Side-chain changes in a minibinder against a Pseudonocardiaceae lipoprotein

The target was a Pseudonocardiaceae lipoprotein, or possibly one domain of it: MAATVALVLAGAPAATAAPESVTKELHIEYGASVFHGTVTFSNRTVTIDGTLHAVGCRFIWGDSYAKSNYLGSGSSKQHCNKNHPIHVPVPADVAGGATLLKVFLDAPGAGQGHTEKWVYRDF

The starting binder had 89 residues: MILEARINVAIDEDGERMLRIFYLDDKGRVIFIARVELPADKPVTPEDIAKARQKALAEAREYYPDVEGVRLRPFNGNILRDPQEELIQ

Structure prediction before any mutation:
Amino acid sequence: MAATVALVLAGAPAATAAPESVTKELHIEYGASVFHGTVTFSNRTVTIDGTLHAVGCRFIWGDSYAKSNYLGSGSSKQHCNKNHPIHVPVPADVAGGATLLKVFLDAPGAGQGHTEKWVYRDF
Amino acid sequence: MILEARINVAIDEDGERMLRIFYLDDKGRVIFIARVELPADKPVTPEDIAKARQKALAEAREYYPDVEGVRLRPFNGNILRDPQEELIQ
């Protein structure tokens, strides 16, 4: 299996292309509130983009991880009773970026409720 | 009662920093999240964090007036529980 022989590969061609990114669809609901959009895993950042349909007051936010290591958090502001465009960059400042984003759509206030979804870059 | 709290700083959609304090019940469920915007375009100081924590605690007591204190733990992403952080107290 030395076919690639290290394929020369490894070091030979210095690609000049931009870092590869991976985009995943995201749909998450909490009560009557819904977010539709995407999660894009880039070099050193993960971005949540889409539309939040808020019934009541809601936040959508994410925590990024490289495997099991927490990297950073990003959050929307509070949005209430409206459809609002979302663009939330989540820090992931390590080589190769995050491999997991844990996304939350939640209601602020006492008795906090939420829906949680995990978005994996490679699955 | 004594609430457990975990604190972090998140970046919001406008690039501003948001202090978040997650208050947990004795089963490790998040029951309240206090959110306080931090000054933009300035380094965050320990004093800024202390003021934001005082404001967040006052808000938590509006919902849970029987709170006697708060056990603070570092936030490392695992909202439900981090065994290592539970041993820090």
């Amino acid at each position: 299996m030395a076919a690639t022989v290290a394929l020369v590969l490894a070091g030979a061609p210095a690609a000049t292309a931009a870092p590869e990114s991976v985009t995943k669809e995201l749909h998450i609901e909490y009560g009557a509130s819904v977010f539709h959009g995407t999660v894009t895993f880039s070099n050193r950042t993960v971005t949540i983009d889409g539309t939040l349909h808020a019934v009541g007051c809601r936040f959508i936010w994410g925590d990024s991880y490289a495997k099991s290591n927490y990297l950073g958090s990003g959050s929307s502001k509070q949005h209430c009773n409206k459809n609002h465009p979302i663009h939330v960059p989540v820090p992931a400042d390590v080589a190769g970026g995050a491999t997991l984003l844990k996304v939350f759509l939640d209601a602020p206030g006492a008795g906090q409720g939420h829906t949680e979804k995990w978005v994996y870059r490679d699955f | 009662m004594i609430l457990e709290a975990r604190i972090n700083v998140a970046i919001d959609e406008d690039g501003e920093r948001m202090l978040r304090i997650f208050y947990l019940d004795d089963k490790g469920r998040v029951i309240f999240i206090a959110r306080v915007e931090l000054p933009a375009d300035k380094p965050v100081t320990p004093e800024d964090i202390a003021k934001a924590r005082q404001k967040a605690l006052a808000e938590a007591r509006e919902y849970y007036p029987d709170v006697e204190g708060v056990r603070l733990r570092p936030f490392n992403g695992n909202i439900l529980r981090d065994p290592q952080e539970e041993l820090i107290q």

The site combined a sheet, bearing aromatic F59, W61 and Y70 and acidic D63 and D106, with loops around K77 and A110. The binder's first strand paired with the target backbone at S73 and S75, and its third strand met the A110 loop. All structures and changes in binding were computed, and none was checked by experiment. Each trial was compared with the best design so far, called the reference.

In trial 1, the predicted verdict on N8P, A10V, D12M and N76Q was greatly reduced binding. Binder N8 had hydrogen-bonded to target Y70 and S73, and D12 had formed a salt bridge with target K77. Proline suits strands poorly and methionine has no charge, but without a reliable pose no single change could be blamed.

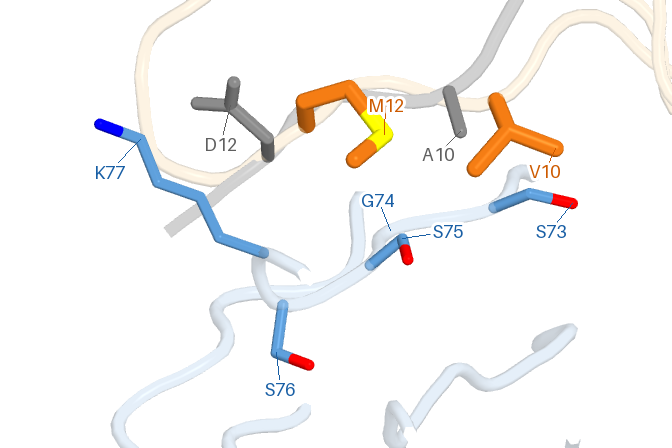
A10V and D12M near target S73 to K77, with old side chains gray, new ones orange and target residues blue. Each close-up shows one of several predicted models, with close polar atoms joined by dashes; a bond that most other predictions lack is treated as absent in the text.

In trial 2, adding N8A, D12E, F32T and Y63F was expected to make binding much weaker. The variant could not be placed with confidence. Alanine could not keep the side-chain hydrogen bonds of binder N8, and threonine may have covered target A110 less well than phenylalanine.

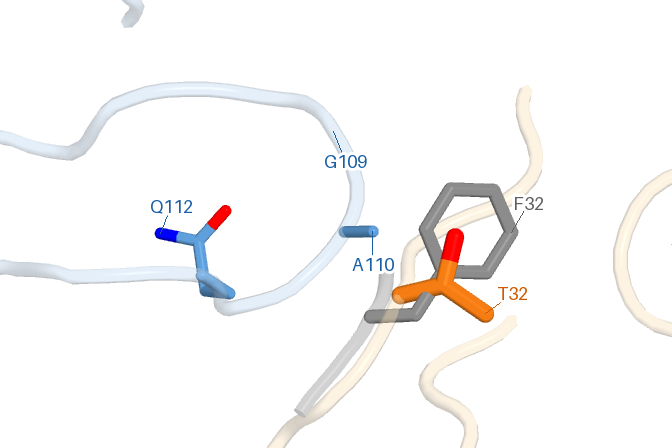
F32T, laid onto the reference pose, near target G109, A110 and Q112.

With the reference as the baseline, N8Q in trial 3 sharply lowered predicted affinity. Glutamine rested against target Y70 but lost the hydrogen bonds to Y70 and S73. The binder shifted, and its I31 lost a backbone bond to target G111, suggesting that one extra methylene disturbed the wider fit.

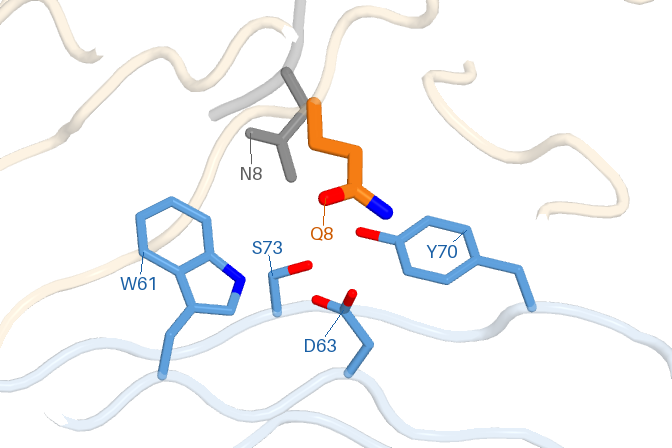
N8Q with target W61, D63, Y70 and S73.

In trial 4, the modelled grip of the A10I, E13K, F32R and R35E variant loosened greatly, and no dependable pose emerged. Two charge reversals were plausible causes: binder E13 had lain against target K77 and binder R35 had paired with target D106, so both could have brought like charges together.

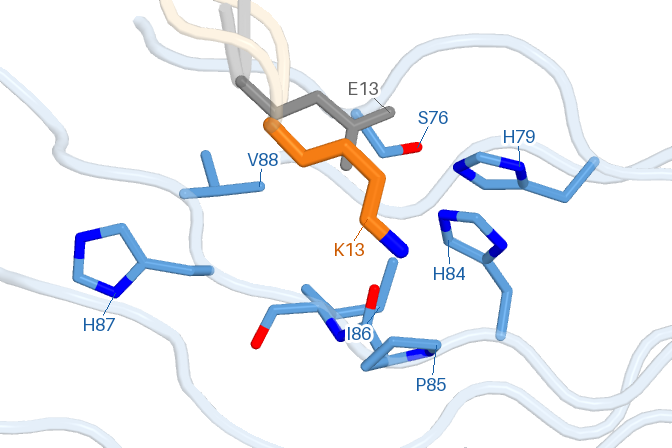
E13K, laid onto the reference pose, near target S76, H79 and H87.

The computed annotation for trial 5, with D12E, E13D, F75W and N78V, was strongly affinity-reducing. The binder's two acids beside target K77 kept their charge but altered their reach, while its ring against target D63 and Y70 grew. With the pose uncertain, the cause stayed open.

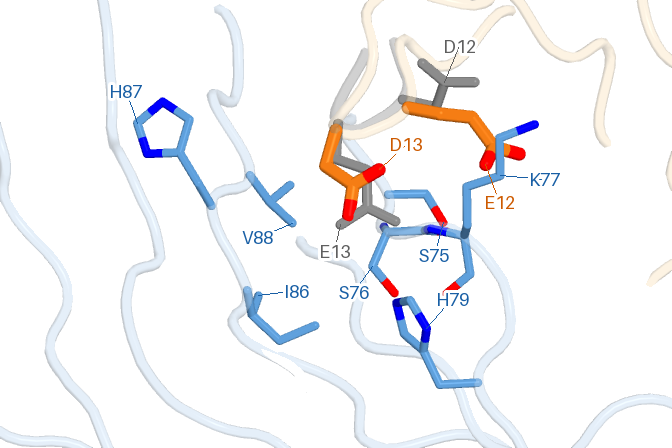
E13D and D12E near target S75, S76, K77 and H79.

In trial 6, the predicted verdict on R35M was improved binding. This third-strand position gave up its salt bridge to target D106 but now touched W61 as well as F59. The pose shifted, bringing binder N8 and A10 onto target W61 too. An uncharged side chain apparently suited this aromatic patch, and the variant became the reference.

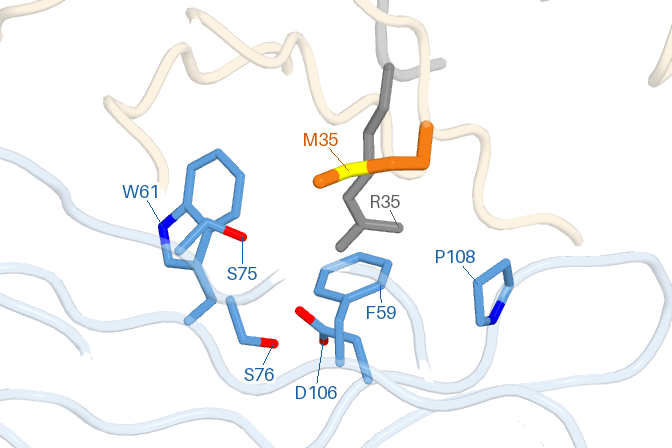
R35M with target F59, W61 and D106.

In trial 7, adding I11K, F22R, M35Y and K42R was expected to leave binding about the same. Tyrosine kept target F59 and W61, reached P108 and hydrogen-bonded to D106. However, binder position 22 lost its packing against target H114, and the first strand lost hydrogen bonds to target D63 and S73. Gains and losses may have cancelled, and the reference stayed.

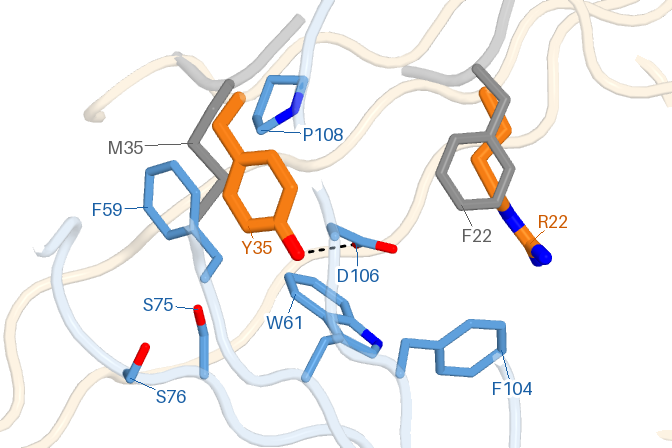
M35Y and F22R with target F59, W61, F104 and D106.

Against the reference, A10T, I11R, R20G and I33F in trial 8 greatly lowered predicted affinity, leaving no trustworthy pose. Glycine removed the second-strand arginine that had lain on target W61 and paired with D106. Phenylalanine may also have crowded the target loop around P108, where binder I33 had fitted.

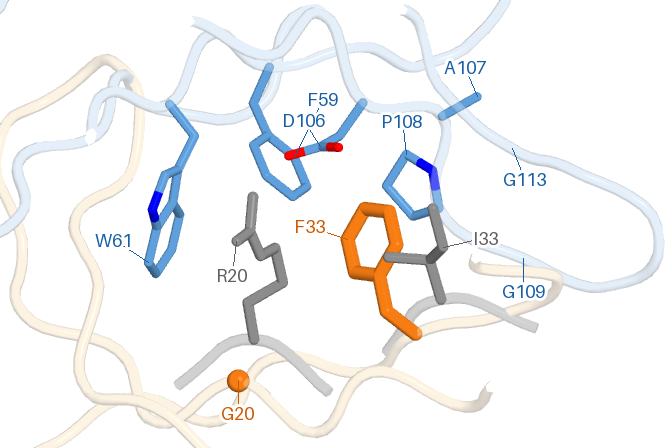
I33F and R20G, laid onto the reference pose, near target W61, D106 and P108.

In trial 9, the modelled grip of the N8F, A10V, E16K and F32M variant loosened greatly. Its placement was uncertain, but phenylalanine could not supply the hydrogen bonds from binder N8 to target D63 and S73, and E16K put a positive charge where an acid had paired with target K77.

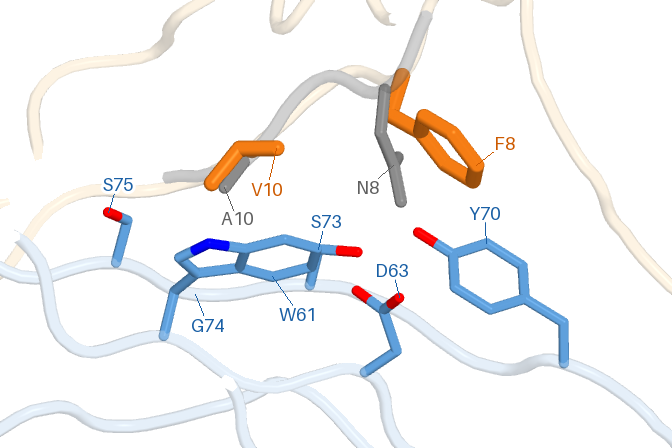
A10V and N8F near target W61, D63, Y70 and S73.

The computed annotation for N8R and F22Q, in trial 10, was affinity-reducing. Arginine lay against target W61 and Y70 without asparagine's hydrogen bonds, while glutamine only grazed target H114, where phenylalanine had packed. This trial did not separate the two effects.

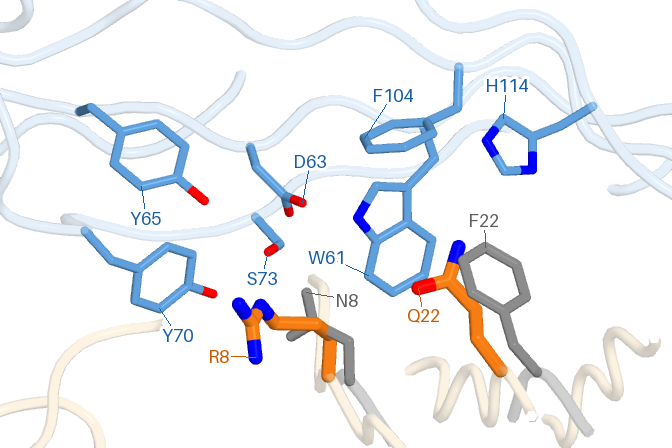
N8R and F22Q with target W61, Y70, F104 and H114.

In trial 11, the predicted verdict on D12N and F22Q was greatly reduced binding. Binder N12 still touched target K77 but formed no salt bridge, and binder Q22 again hardly reached target H114. The lost charge pair probably mattered, although D12N was not tested alone.

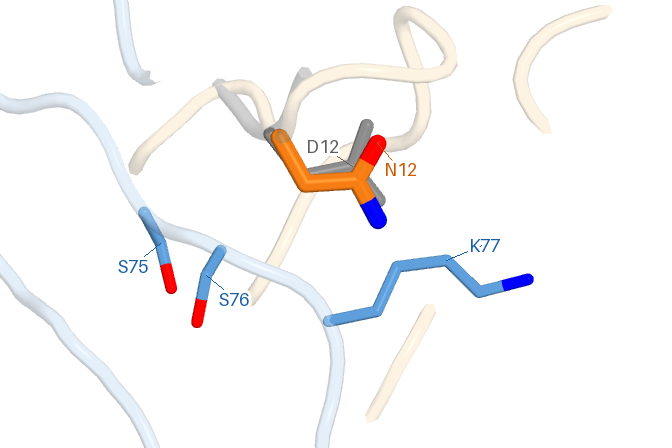
D12N with target S75, S76 and K77.

In trial 12, adding I11K, M35Y, N76E and P83K was expected to make binding tighter. Binder Y35 again spanned target F59, W61 and P108 and hydrogen-bonded to D106. Binder K11 kept the backbone bond to target S75 but not S73, while binder E76 and K83 had little or no contact. Tyrosine seemed the likeliest contributor, with binder F22 retained, unlike in trial 7. All four changes entered the reference.

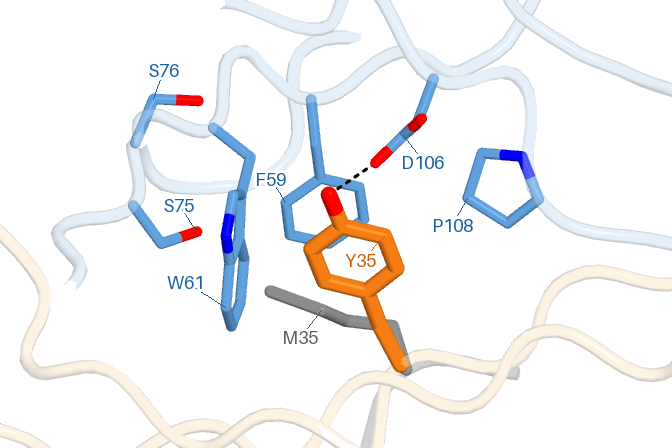
M35Y with target F59, W61, D106 and P108.

With that reference as the baseline, V30E in trial 13 sharply lowered predicted affinity. Valine, in a binder loop, had only brushed target Q112 and H114, and glutamate gained a hydrogen bond to H114. Yet binder R20 lost its salt bridge to target D63, F22 left target F104, and I31 lost its backbone bond to target G111. The local gain apparently cost more elsewhere.

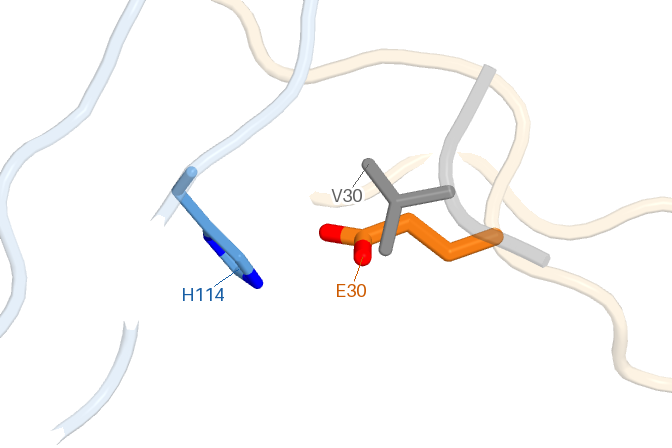
V30E with target H114.

In trial 14, the modelled grip of the D14H and I33V variant loosened greatly, with no reliable pose. Histidine replaced an acid paired with target K77, and valine shortened a side chain nestled among target D106, P108, G113 and H114. Either could have been responsible.

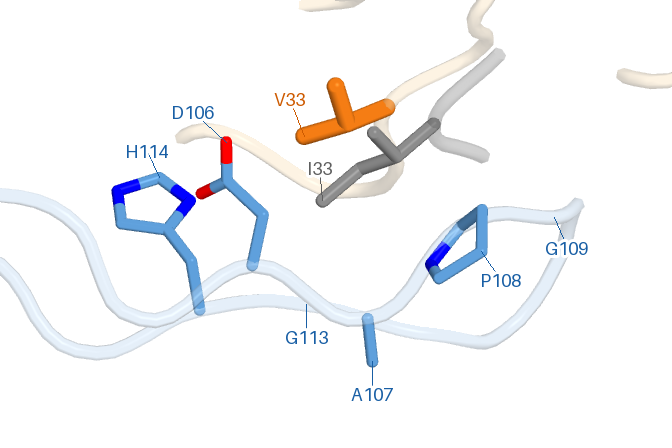
I33V near target D106, P108, G113 and H114.

The computed annotation for A10L and K83Q, in trial 15, was strongly affinity-reducing. Binder A10 had sat against target W61, S73 and G74, whereas leucine touched S73 and S75, and binder R20 lost its salt bridge to target D106. Binder position 83 had no lasting contact before or after, so excess bulk on the first strand was the likelier cause.

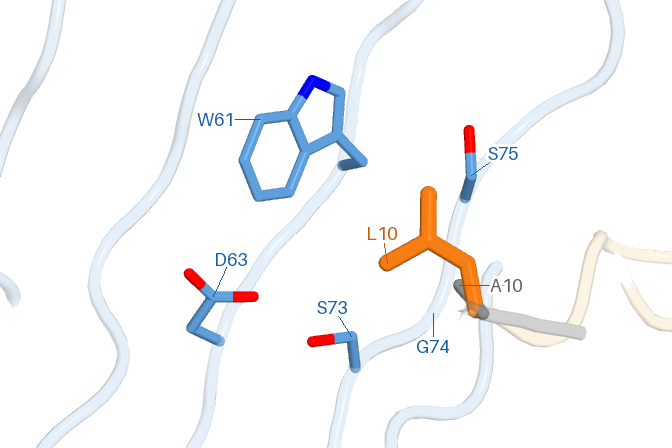
A10L with target W61, S73, G74 and S75.

In trial 16, the predicted verdict on Y35R, K55E, E76N and K83P was greatly reduced binding. Arginine kept only target F59, giving up tyrosine's contacts with W61, D106 and P108. The other positions had made little or no contact, so suspicion fell on binder position 35, in keeping with trial 6.

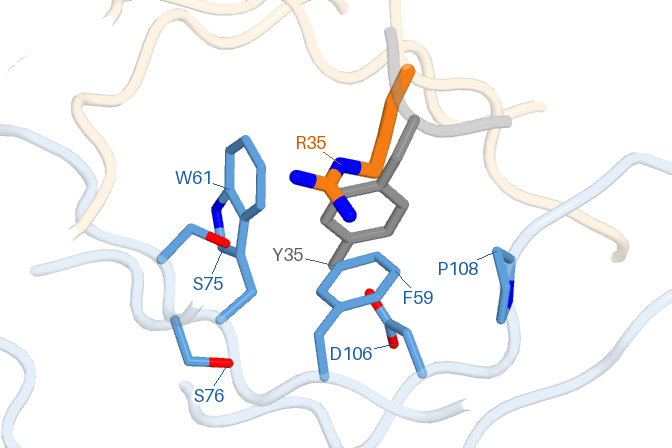
Y35R with target F59, W61, D106 and P108.

In trial 17, adding I33L and Y63N was expected to make binding weaker. Leucine kept the backbone bond to target G109 but lost G113 and H114, suggesting that the placement of the side-chain branch mattered. Binder N63 still touched target A110, though its smaller surface may have contributed.

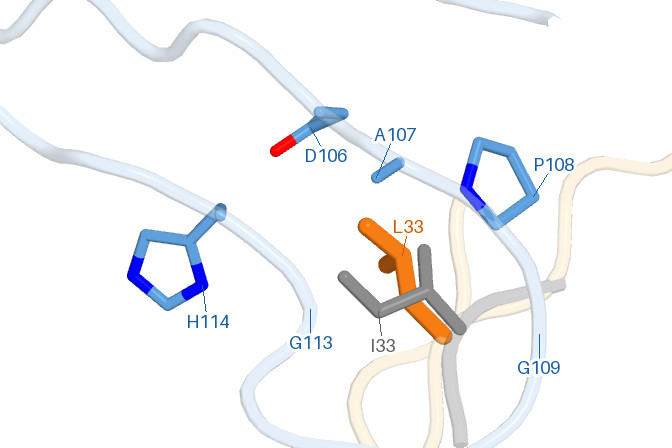
I33L with target P108, G109, G113 and H114.

Relative to the reference, N8R and F75E in trial 18 raised predicted affinity. Binder R8 reached target Y70 as well as W61. Binder position 75 let go of target Y70, while binder K83 settled against that ring and hydrogen-bonded to the backbone of target L71. Both changes were kept. The contrast with trial 10 suggested that the value of N8R depended on the residues accompanying it.

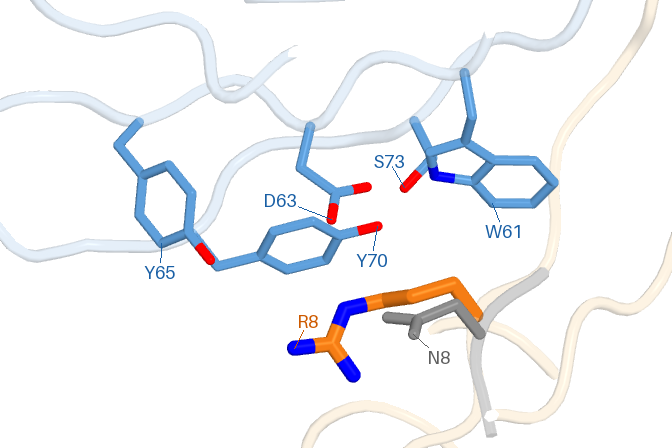
N8R with target W61, D63 and Y70.

In trial 19, the modelled grip of the R8P and I79T variant loosened greatly. Proline scarcely reached target W61 and Y70, threonine lost isoleucine's contact with target Y70, and binder K83 lost its bond to target L71. Together the changes appeared to dismantle the packing around target Y70.

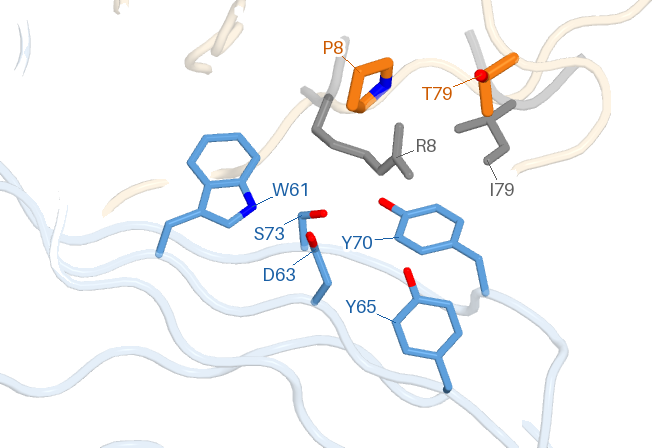
R8P and I79T with target W61, Y65 and Y70.

The best design was that of trial 18: MILEARIRVAKDEDGERMLRIFYLDDKGRVIFIAYVELPADKPVTPEDIAKARQKALAEAREYYPDVEGVRLRPEEGNILRDKQEELIQ

It differed from the start by N8R, I11K, R35Y, F75E, N76E and P83K, and was predicted to bind far better, with a confidently modelled interface.

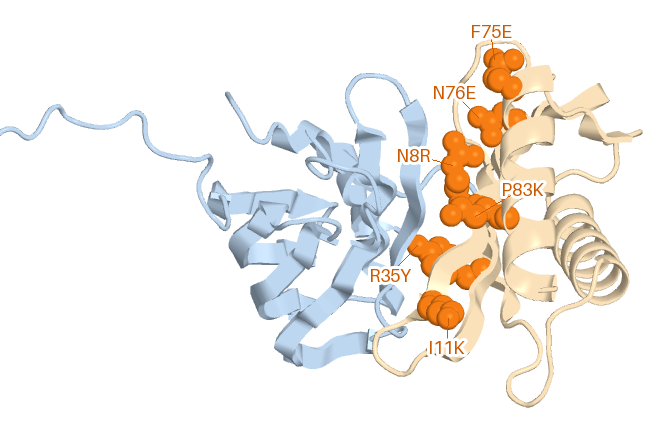
The final complex, with the target pale blue, the binder pale orange and side chains that differ from the start as orange spheres.

Overall, the predictions favored a binder that covered the target's aromatic residues while keeping backbone bonds from its positions 11, 31 and 33 to target S75, G111 and G109. At binder position 35 they preferred an uncharged side chain across target F59 and W61: methionine gave the only gain traced to a single change, and tyrosine also reached target D106. The best design surrounded target Y70 with the long or hydrophobic side chains of binder R8, I79 and K83.

Mostly on the evidence of combined changes, the predictions also favored keeping the binder's small A10 against the target strand, acidic D12 and D14 beside target K77, basic R20 between target D63 and D106, aromatic F22 against target F104 and H114, and branched I33 against the target's P108 loop. They argued against proline at binder position 8, bulk at 10, loss of the acids near target K77, polar replacements at 22, glutamate at 30 and arginine at 35.